The target is a nucleoside triphosphate pyrophosphatase from Actinomycetota.

Target sequence: MSGIKDRLILASGSPQRFSLLVQAGFEPEVRVPEVDESILVGESANSLVERLSVKKLDAVINVGECGVAADTVVSINEKILGKPGTPEIALEMLQTLSGVTHQVITGVALSGPKGRRSLIVATQVKWRDLTKEEIVNYIQTGEPLDKAGGYGIQGGGKNFVVSYEGSFDNIVGLPVDEVISCLNELGCDCSK

Starting minibinder sequence: VKPFTDADYDAFYAEMNQFFAEVEARHDAGEITDEELYREYLEYYKENRPELRQFYDFLAERFR

Co-folded model of the target and the binder:
């Protein structure tokens, strides 16, 4: 045990979140939570991501383990834009985001030897105006269907963005600097 | 290490997606377990860590 770093549990199947943690020097163990991700009636984006990240962590984490779970949504004009699931919903979402600023909001739940933490991180993202042709072409790639807000910033979504304010990692899927800080505060020695 | 160009970014993104598609197809076919899937992801990211950092930094700097 001496000289071995603590294992970091990632309570997410997201390749983007896994990649972000590996890039930051972690070798996470993945435990994919199976939880009901339905939005409660009248629930705010902040309440949703906080509740779901905690629920995901609780589903897989054992007491004293170092772990992280997250839930990310896109929020615009008090609407929550989750994963579209279909091209028709993706079209509606991308048209809504066209030419305006939206928020990418992530709830993060963390565990370690010193207890638990929960935090919410928001990044402002500004888009240029899009033509319907651009939107239809992007949807045809299939990329939008499993992404919050109908886009992935590392893929075709990079062509829509003008600027961001806040954590770039948060747009990708996990606000890594904040995660690292919280893990350290919770007594986790996971990174190399 | 040379800075990424737009072409370098696009090529790396395409290679990464091809890797994910191939590994996920094997997983969906039952040829590898969940644990083996994430081990292959980890090995891929470790083998490509310098390029992955450049890939990542490219967009962060572009939109700053």
């Amino acid at each position: 045990m001496s000289g071995i770093k603590d294992r970091l549990i990632l309570a997410s199947g997201s390749p983007q979140r896994f990649s972000l943690l590996v890039q930051a020097g972690f070798e996470p163990e993945v435990r994919v939570p199976e939880v009901d991700e339905s939005i409660l009636v009248g629930e705010s984006a902040n309440s949703l991501v906080e509740r779901l990240s905690v629920k995901k962590l609780d589903a897989v984490i054992n007491v004293g383990e170092c772990g992280v779970a997250a839930d990310t949504v896109v929020s615009i004009n008090e609407k929550i834009l989750g994963k579209p699931g279909t091209p028709e919903i993706a079209l509606e979402m991308l048209q809504t985001l066209s030419g305006v600023t939206h928020q990418v909001i992530t709830g993060v739940a963390l565990s370690g030897p010193k207890g638990r933490r929960s935090l919410i991180v928001a990044t402002q993202v500004k888009w240029r105006d899009l033509t319907k042709e651009e939107i239809v072409n992007y949807i045809q790639t299939g990329e939008p269907l499993d992404k919050a807000g109908g886009y992935g910033i590392q893929g075709g979504g990079k062509n829509f963005v003008v600027s961001y304010e806040g954590s770039f990692d948060n747009i990708v899927g996990l606000p890594v600097d904040e995660v690292i800080s919280c893990l350290n505060e919770l007594g986790c020695d996971c990174s190399k | 290490v040379k800075p990424f160009t737009d072409a370098d970014y696009d090529a790396f993104y395409a290679e990464m997606n091809q890797f994910f598609a191939e590994v996920e197809a094997r997983h969906d076919a039952g040829e590898i377990t969940d644990e083996e899937l994430y081990r292959e992801y980890l090995e891929y990211y470790k083998e490509n860590r310098p390029e992955l950092r450049q890939f990542y930094d490219f967009l962060a700097e572009r939109f700053r």

All structures here were computed rather than measured, so every effect on binding is a prediction drawn from those models.

## Mutant 1: R62→F

Binder residue R62, near the end of helix 2, had no lasting contact with the target. With R62→F, predicted affinity fell, and the starting design remained the baseline.

The new ring lay against target K158, and other binder residues picked up contacts, but the backbone hydrogen bond from binder A60 to target Y164 disappeared. Accommodating the ring may have shifted the end of the helix at a cost the new contacts could not repay.

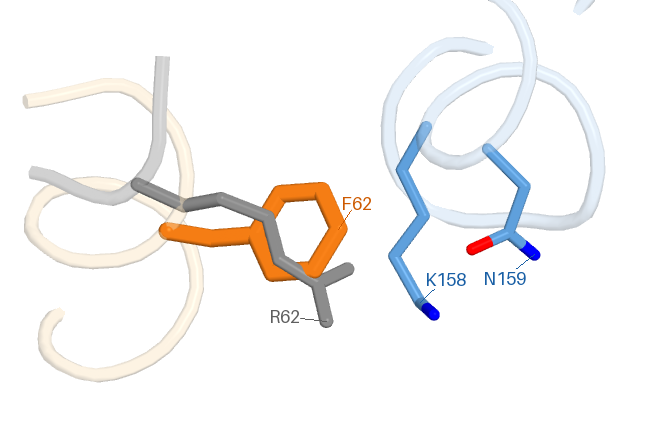
R62→F beside target K158 and N159, with the old side chain in gray, the new one in orange and target residues in blue. These views use one predicted model apiece and draw its polar contacts as dashes; the text counts only contacts that most of the models share.

## Mutant 2: L42→F

Binder L42, in helix 2, rested against target F18, V22 and E27. Relative to the baseline, modeled binding was about the same with L42→F, which was not kept.

Phenylalanine reached the same partners, although the salt bridge between binder K46 and target E27 was lost. The site seemed to accept a larger hydrophobic group without rewarding it.

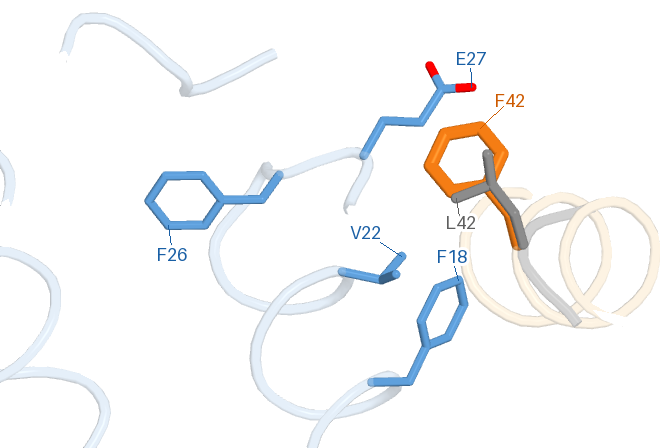
L42→F with target F18, V22, F26 and E27.

## Mutant 3: F63→L

At the end of helix 2, binder F63 sat against target K158, V161 and Y164. The binding outlook for F63→L was likely neutral, and the baseline stood.

Leucine retained those neighbors and also reached target I153. This suggested that a nonpolar side chain could serve here without being aromatic.

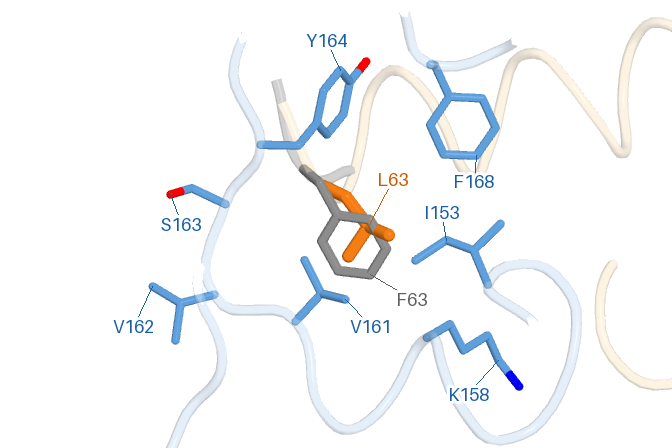
F63→L among target I153, K158, V161, Y164 and F168.

## Mutant 4: L42→E

This substitution placed an acid where binder L42 met target F18, V22 and E27. In a word, the binding prediction for L42→E was worse, so leucine stayed.

Glutamate still touched F18, but it lost V22 and brought its negative charge close to that of E27. Binder Y56 also lost contact with target V172. Charge repulsion and poorer coverage of a hydrophobic patch were the likely causes, consistent with the tolerance for phenylalanine.

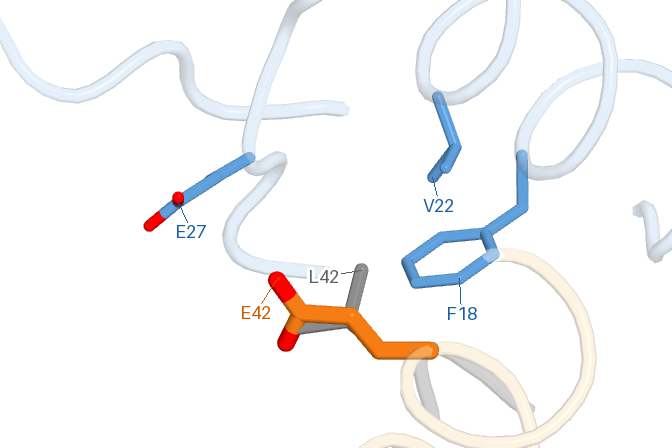
L42→E with target F18, V22 and E27.

## Mutant 5: Y56→R

Binder Y56, in helix 2, leaned on target L20, Q23 and V172. Y56→R was predicted to strengthen binding, and this mutant became the baseline.

Arginine gave up the tyrosine's partners, lying against target F168 and forming a salt bridge with target D169. Its side chain combines a hydrocarbon stem with a positive tip, which suits an aromatic ring next to an acid. That match probably outweighed the contacts it surrendered.

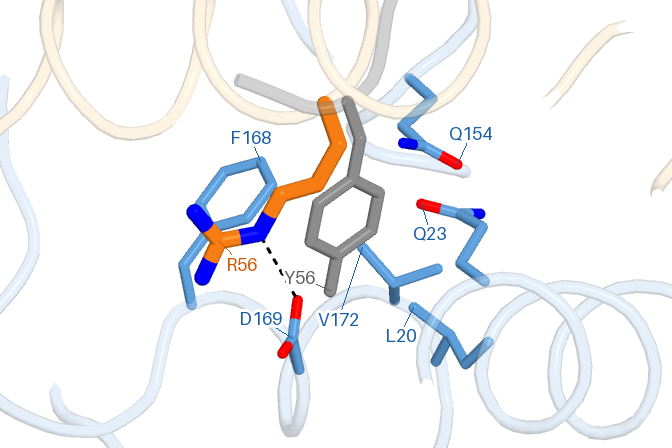
Y56→R with target L20, Q23, F168, D169 and V172.

## Mutant 6: R62→F

The substitution at binder R62, which still had no regular target partner, was repeated with R56 in place. R62→F again lowered predicted affinity and was dropped.

The ring met target K158 as before. This time the lost interaction was a hydrogen bond between the backbones of binder F63 and target Y164. In both backgrounds, then, phenylalanine came with a broken bond to Y164, hinting that it disturbed how the helix end sat.

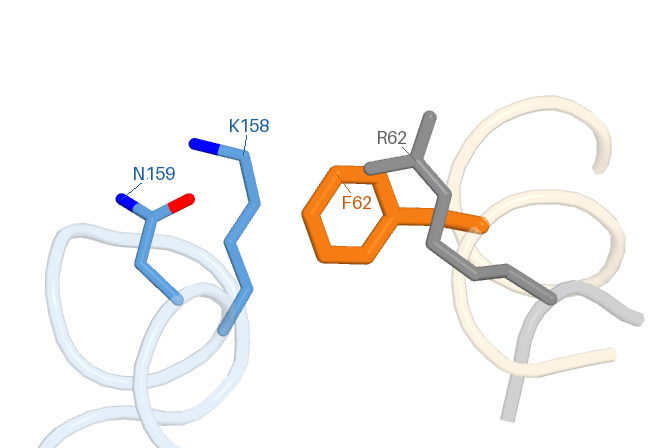
R62→F near target K158 and N159.

## Mutant 7: A60→L

Binder A60, late in helix 2, touched target F168 and hydrogen-bonded through its backbone to target Y164. Against the baseline, computed binding was essentially unchanged by A60→L, and alanine was retained.

Leucine kept the F168 contact, but the bonds from binder positions 60 and 63 to Y164 were lost, as was binder R56's contact with F168. Meanwhile, binder R62 gained hydrogen bonds to target N159 and the K158 backbone, and binder F63 reached target I153. These gains may have offset the losses.

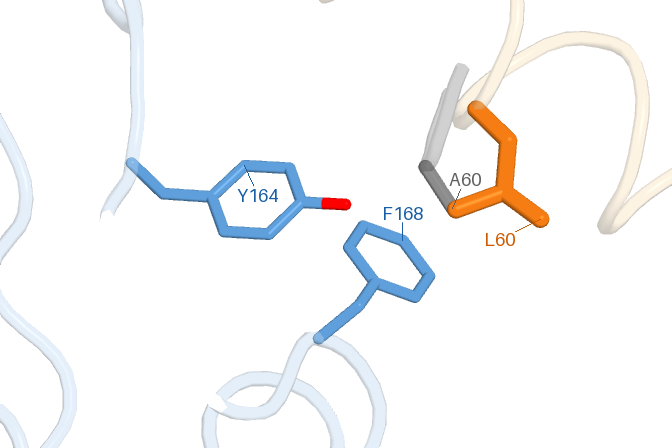
A60→L with target Y164 and F168.

## Mutant 8: A60→M

Next, the longer, more flexible methionine replaced binder A60 beside target Y164 and F168. The binding outlook for A60→M was likely negative, and it was set aside.

Methionine touched F168, and binder F63 gained contacts with target I153 and F168. The bonds from positions 60 and 63 to Y164 vanished again, now without new hydrogen bonds from R62. Extra bulk seemed to displace the helix end with too little compensation.

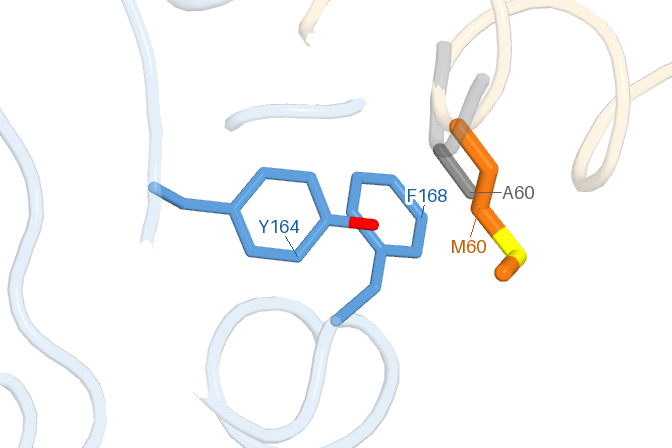
A60→M with target Y164 and F168.

## Mutant 9: L42→M

Methionine was also tried at binder L42, against target F18, V22 and E27. The one-word forecast for L42→M was neutral, leaving the baseline as it was.

All of leucine's partners were preserved. With leucine, phenylalanine and methionine faring alike and glutamate worse, this position appeared to depend more on nonpolar character than on exact shape.

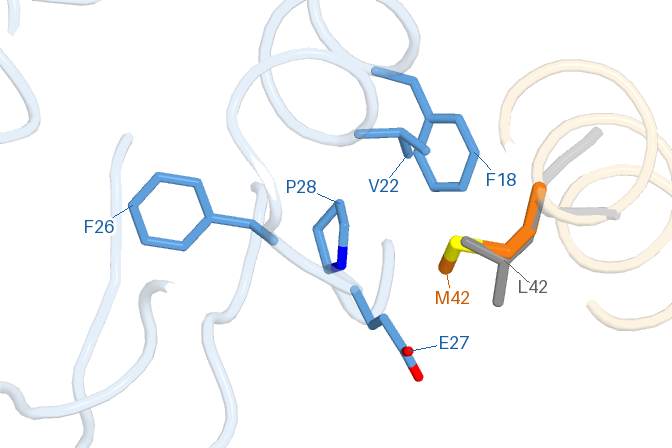
L42→M with target F18, V22 and E27.

## Mutant 10: D10→P

Binder D10, in helix 1, formed a salt bridge with target K158. D10→P was predicted to weaken binding sharply and was discarded.

Proline made no persistent contact with the target. Besides removing the charge, it lacks the backbone NH used in helical hydrogen bonding and could have strained the helix carrying binder Y9 and Y13, both interface residues. This mutant could not separate the lost salt bridge from a backbone effect.

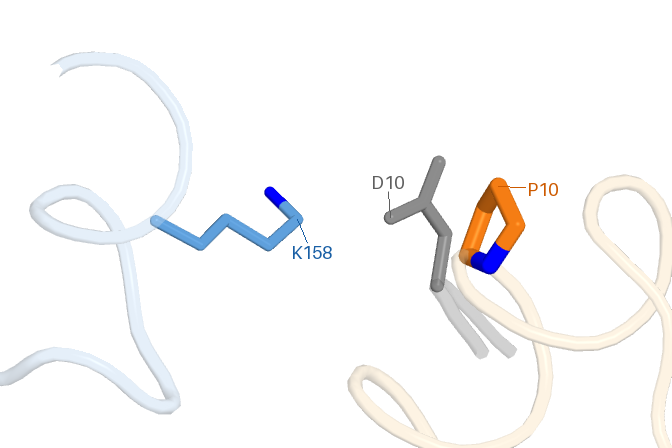
D10→P opposite target K158.

## Mutant 11: F55→R

Binder F55, in helix 2, lay alongside target Q154. F55→R left predicted affinity roughly level and was not adopted.

Arginine found no stable partner, while binder F63 gained a contact with target S163. The ring's contact with Q154 therefore looked dispensable, perhaps because binder Y9, Y13 and L59 also surrounded that residue. Unlike at position 56, arginine formed no salt bridge with the target here.

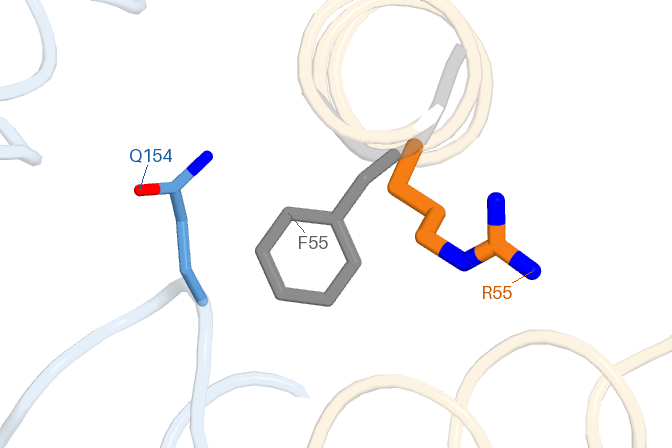
F55→R beside target Q154.

## Mutant 12: Y45→F

Binder Y45, in helix 2, covered target F18, S19 and V22 and hydrogen-bonded to the backbone of target P15. Relative to the baseline, modeled binding improved with Y45→F. It was carried forward, giving a new baseline of Y56→R + Y45→F.

Removing the hydroxyl eliminated the hydrogen bond, but the ring kept its other partners, and binder Y41 came into contact with P15. A hydroxyl must shed water to enter an interface, and this one's bond may not have covered that cost. Its removal may also have let Y41 settle closer.

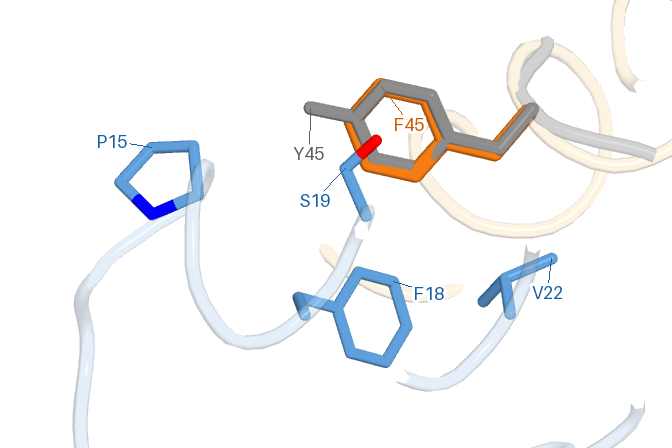
Y45→F with target P15, F18, S19 and V22.

## Mutant 13: L59→Q

Binder L59, in helix 2, nestled among target Q154, K158 and F168. The binding outlook for L59→Q was strongly negative, so leucine remained.

Glutamine still reached K158 and F168 but lost Q154, and farther away binder K46 no longer rested against target E27. The likely problem was a polar amide, with no new hydrogen bond to the target, in a spot lined by an aromatic ring and the hydrocarbon parts of long side chains.

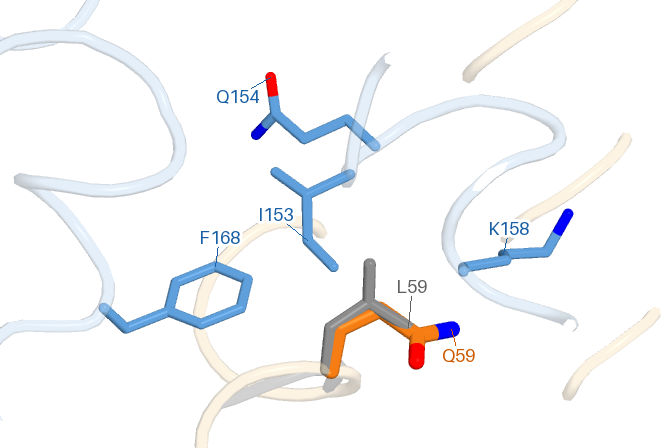
L59→Q among target I153, Q154, K158 and F168.

## Mutant 14: A60→F

An aromatic ring now replaced binder A60, the small residue touching target F168 and bonded to target Y164. Summed up in a word, expected binding for A60→F was worse, and the baseline held.

Phenylalanine contacted F168 and binder F63 reached target I153, but positions 60 and 63 lost their bonds to Y164, and binder R49 left target Q23. Every larger residue tried here broke those bonds, and only leucine, with its accompanying R62 bonds, broke even. Alanine probably allowed the backbone a closer approach.

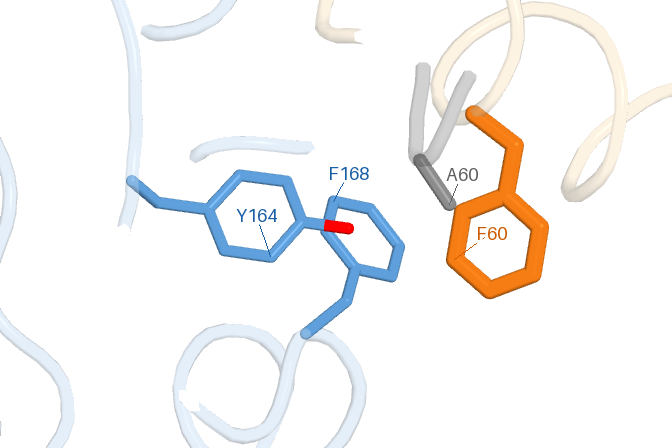
A60→F with target Y164 and F168.

## Mutant 15: F45→T

In the baseline, binder F45 spanned target F18, S19 and V22. F45→T was predicted to leave binding about where it was, and phenylalanine was kept.

Threonine reached only V22. Binder K46 and R49 stopped resting against target E27 and Q23, respectively, while binder F63 gained target S163. The contacts did not explain why so much loss cost so little. The result did suggest that the earlier gain owed more to removing tyrosine's hydroxyl from that spot than to any need for a ring.

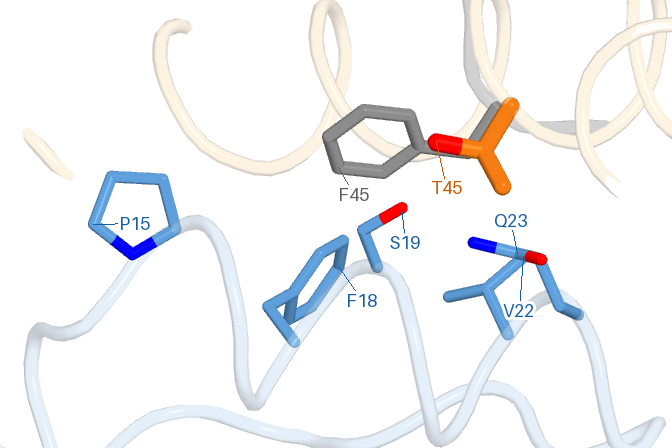
F45→T with target P15, F18, S19, V22 and Q23.

## Mutant 16: R56→M

Binder R56 lay against target F168 and paired with target D169. With R56→M, predicted affinity declined, so arginine stayed.

Methionine lost both partners and touched target V172 instead, as tyrosine once had. Binder R49 also lost target Q23. Since both uncharged residues fared worse than arginine, its placement against F168 and its charge pairing with D169 were the likely advantage.

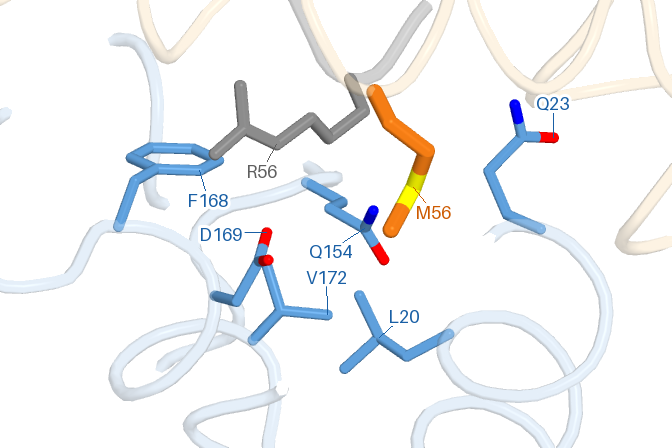
R56→M with target Q23, F168, D169 and V172.

## Mutant 17: E24→G

Binder E24, in helix 1, only grazed target P15. Compared with the baseline, computed binding held roughly steady with E24→G, which was not carried forward.

Glycine had no consistent target contact, and at the far end of the binder R64 gained a hydrogen bond to target Y164. The glutamate seemed to contribute little to the interface, although glycine generally makes a helix less stable.

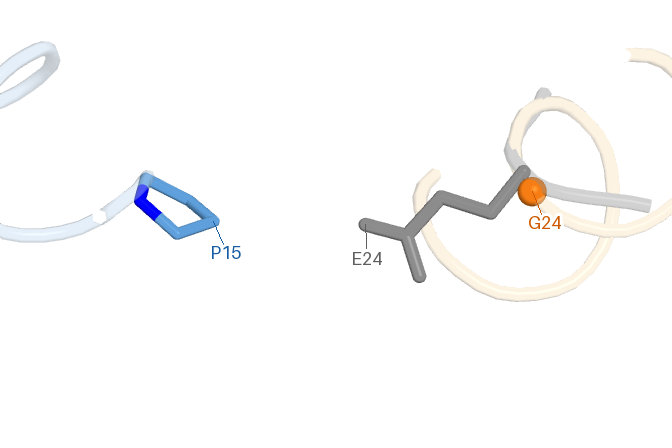
E24→G near target P15.

## Mutant 18: R64→M

Binder R64, the terminal residue just beyond helix 2, rested on target Y164. The binding outlook for R64→M was likely neutral, and the baseline was unchanged.

Methionine maintained the same contact. Both residues can lay a long side chain against a ring, so the positive charge appeared unnecessary here.

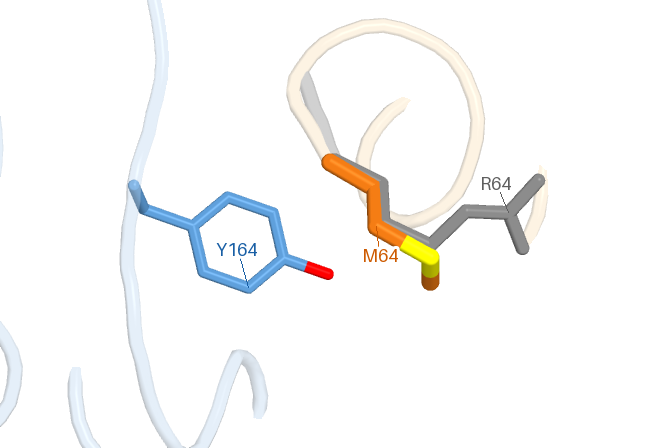
R64→M against target Y164.

## What the target wants from a binder

The best design was mutant 12, carrying Y56→R + Y45→F. Its predicted binding was far better than that of the starting design, and its interface was modeled with confidence.

Final sequence: VKPFTDADYDAFYAEMNQFFAEVEARHDAGEITDEELYREYLEYFKENRPELRQFRDFLAERFR

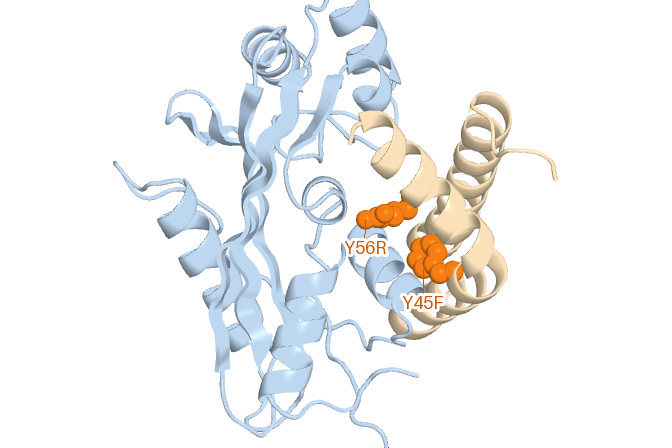
The final complex, with the target in pale blue, the binder in pale orange and the side chains changed by Y56→R + Y45→F as orange spheres.

Around target F168, D169 and K158, the predictions favor arginine at binder position 56 and leucine at 59, where a polar replacement was very costly. They favor a small residue at 60, preserving the backbone bonds to target Y164, and a hydrophobic one, phenylalanine or leucine, at 63. From helix 1, aspartate at 10 pairs with target K158 and is worth retaining. Binder Y9 and Y13 hydrogen-bond to the target's Q154 backbone and E143, respectively, though neither was varied.

At the patch formed by target P15, F18 and V22, the predictions favor a nonpolar residue at binder position 42 and phenylalanine over tyrosine at 45, where threonine was also tolerated. Positions 24, 55 and 64 each accepted the replacement tried.

The models argue against an acid at 42 beside target E27, proline at 10, glutamine at 59, methionine or phenylalanine at 60, and phenylalanine at 62. They favor matching each side chain's charge, polarity and size to its surroundings, since added bulk or an extra hydrogen bond did not reliably improve predicted binding.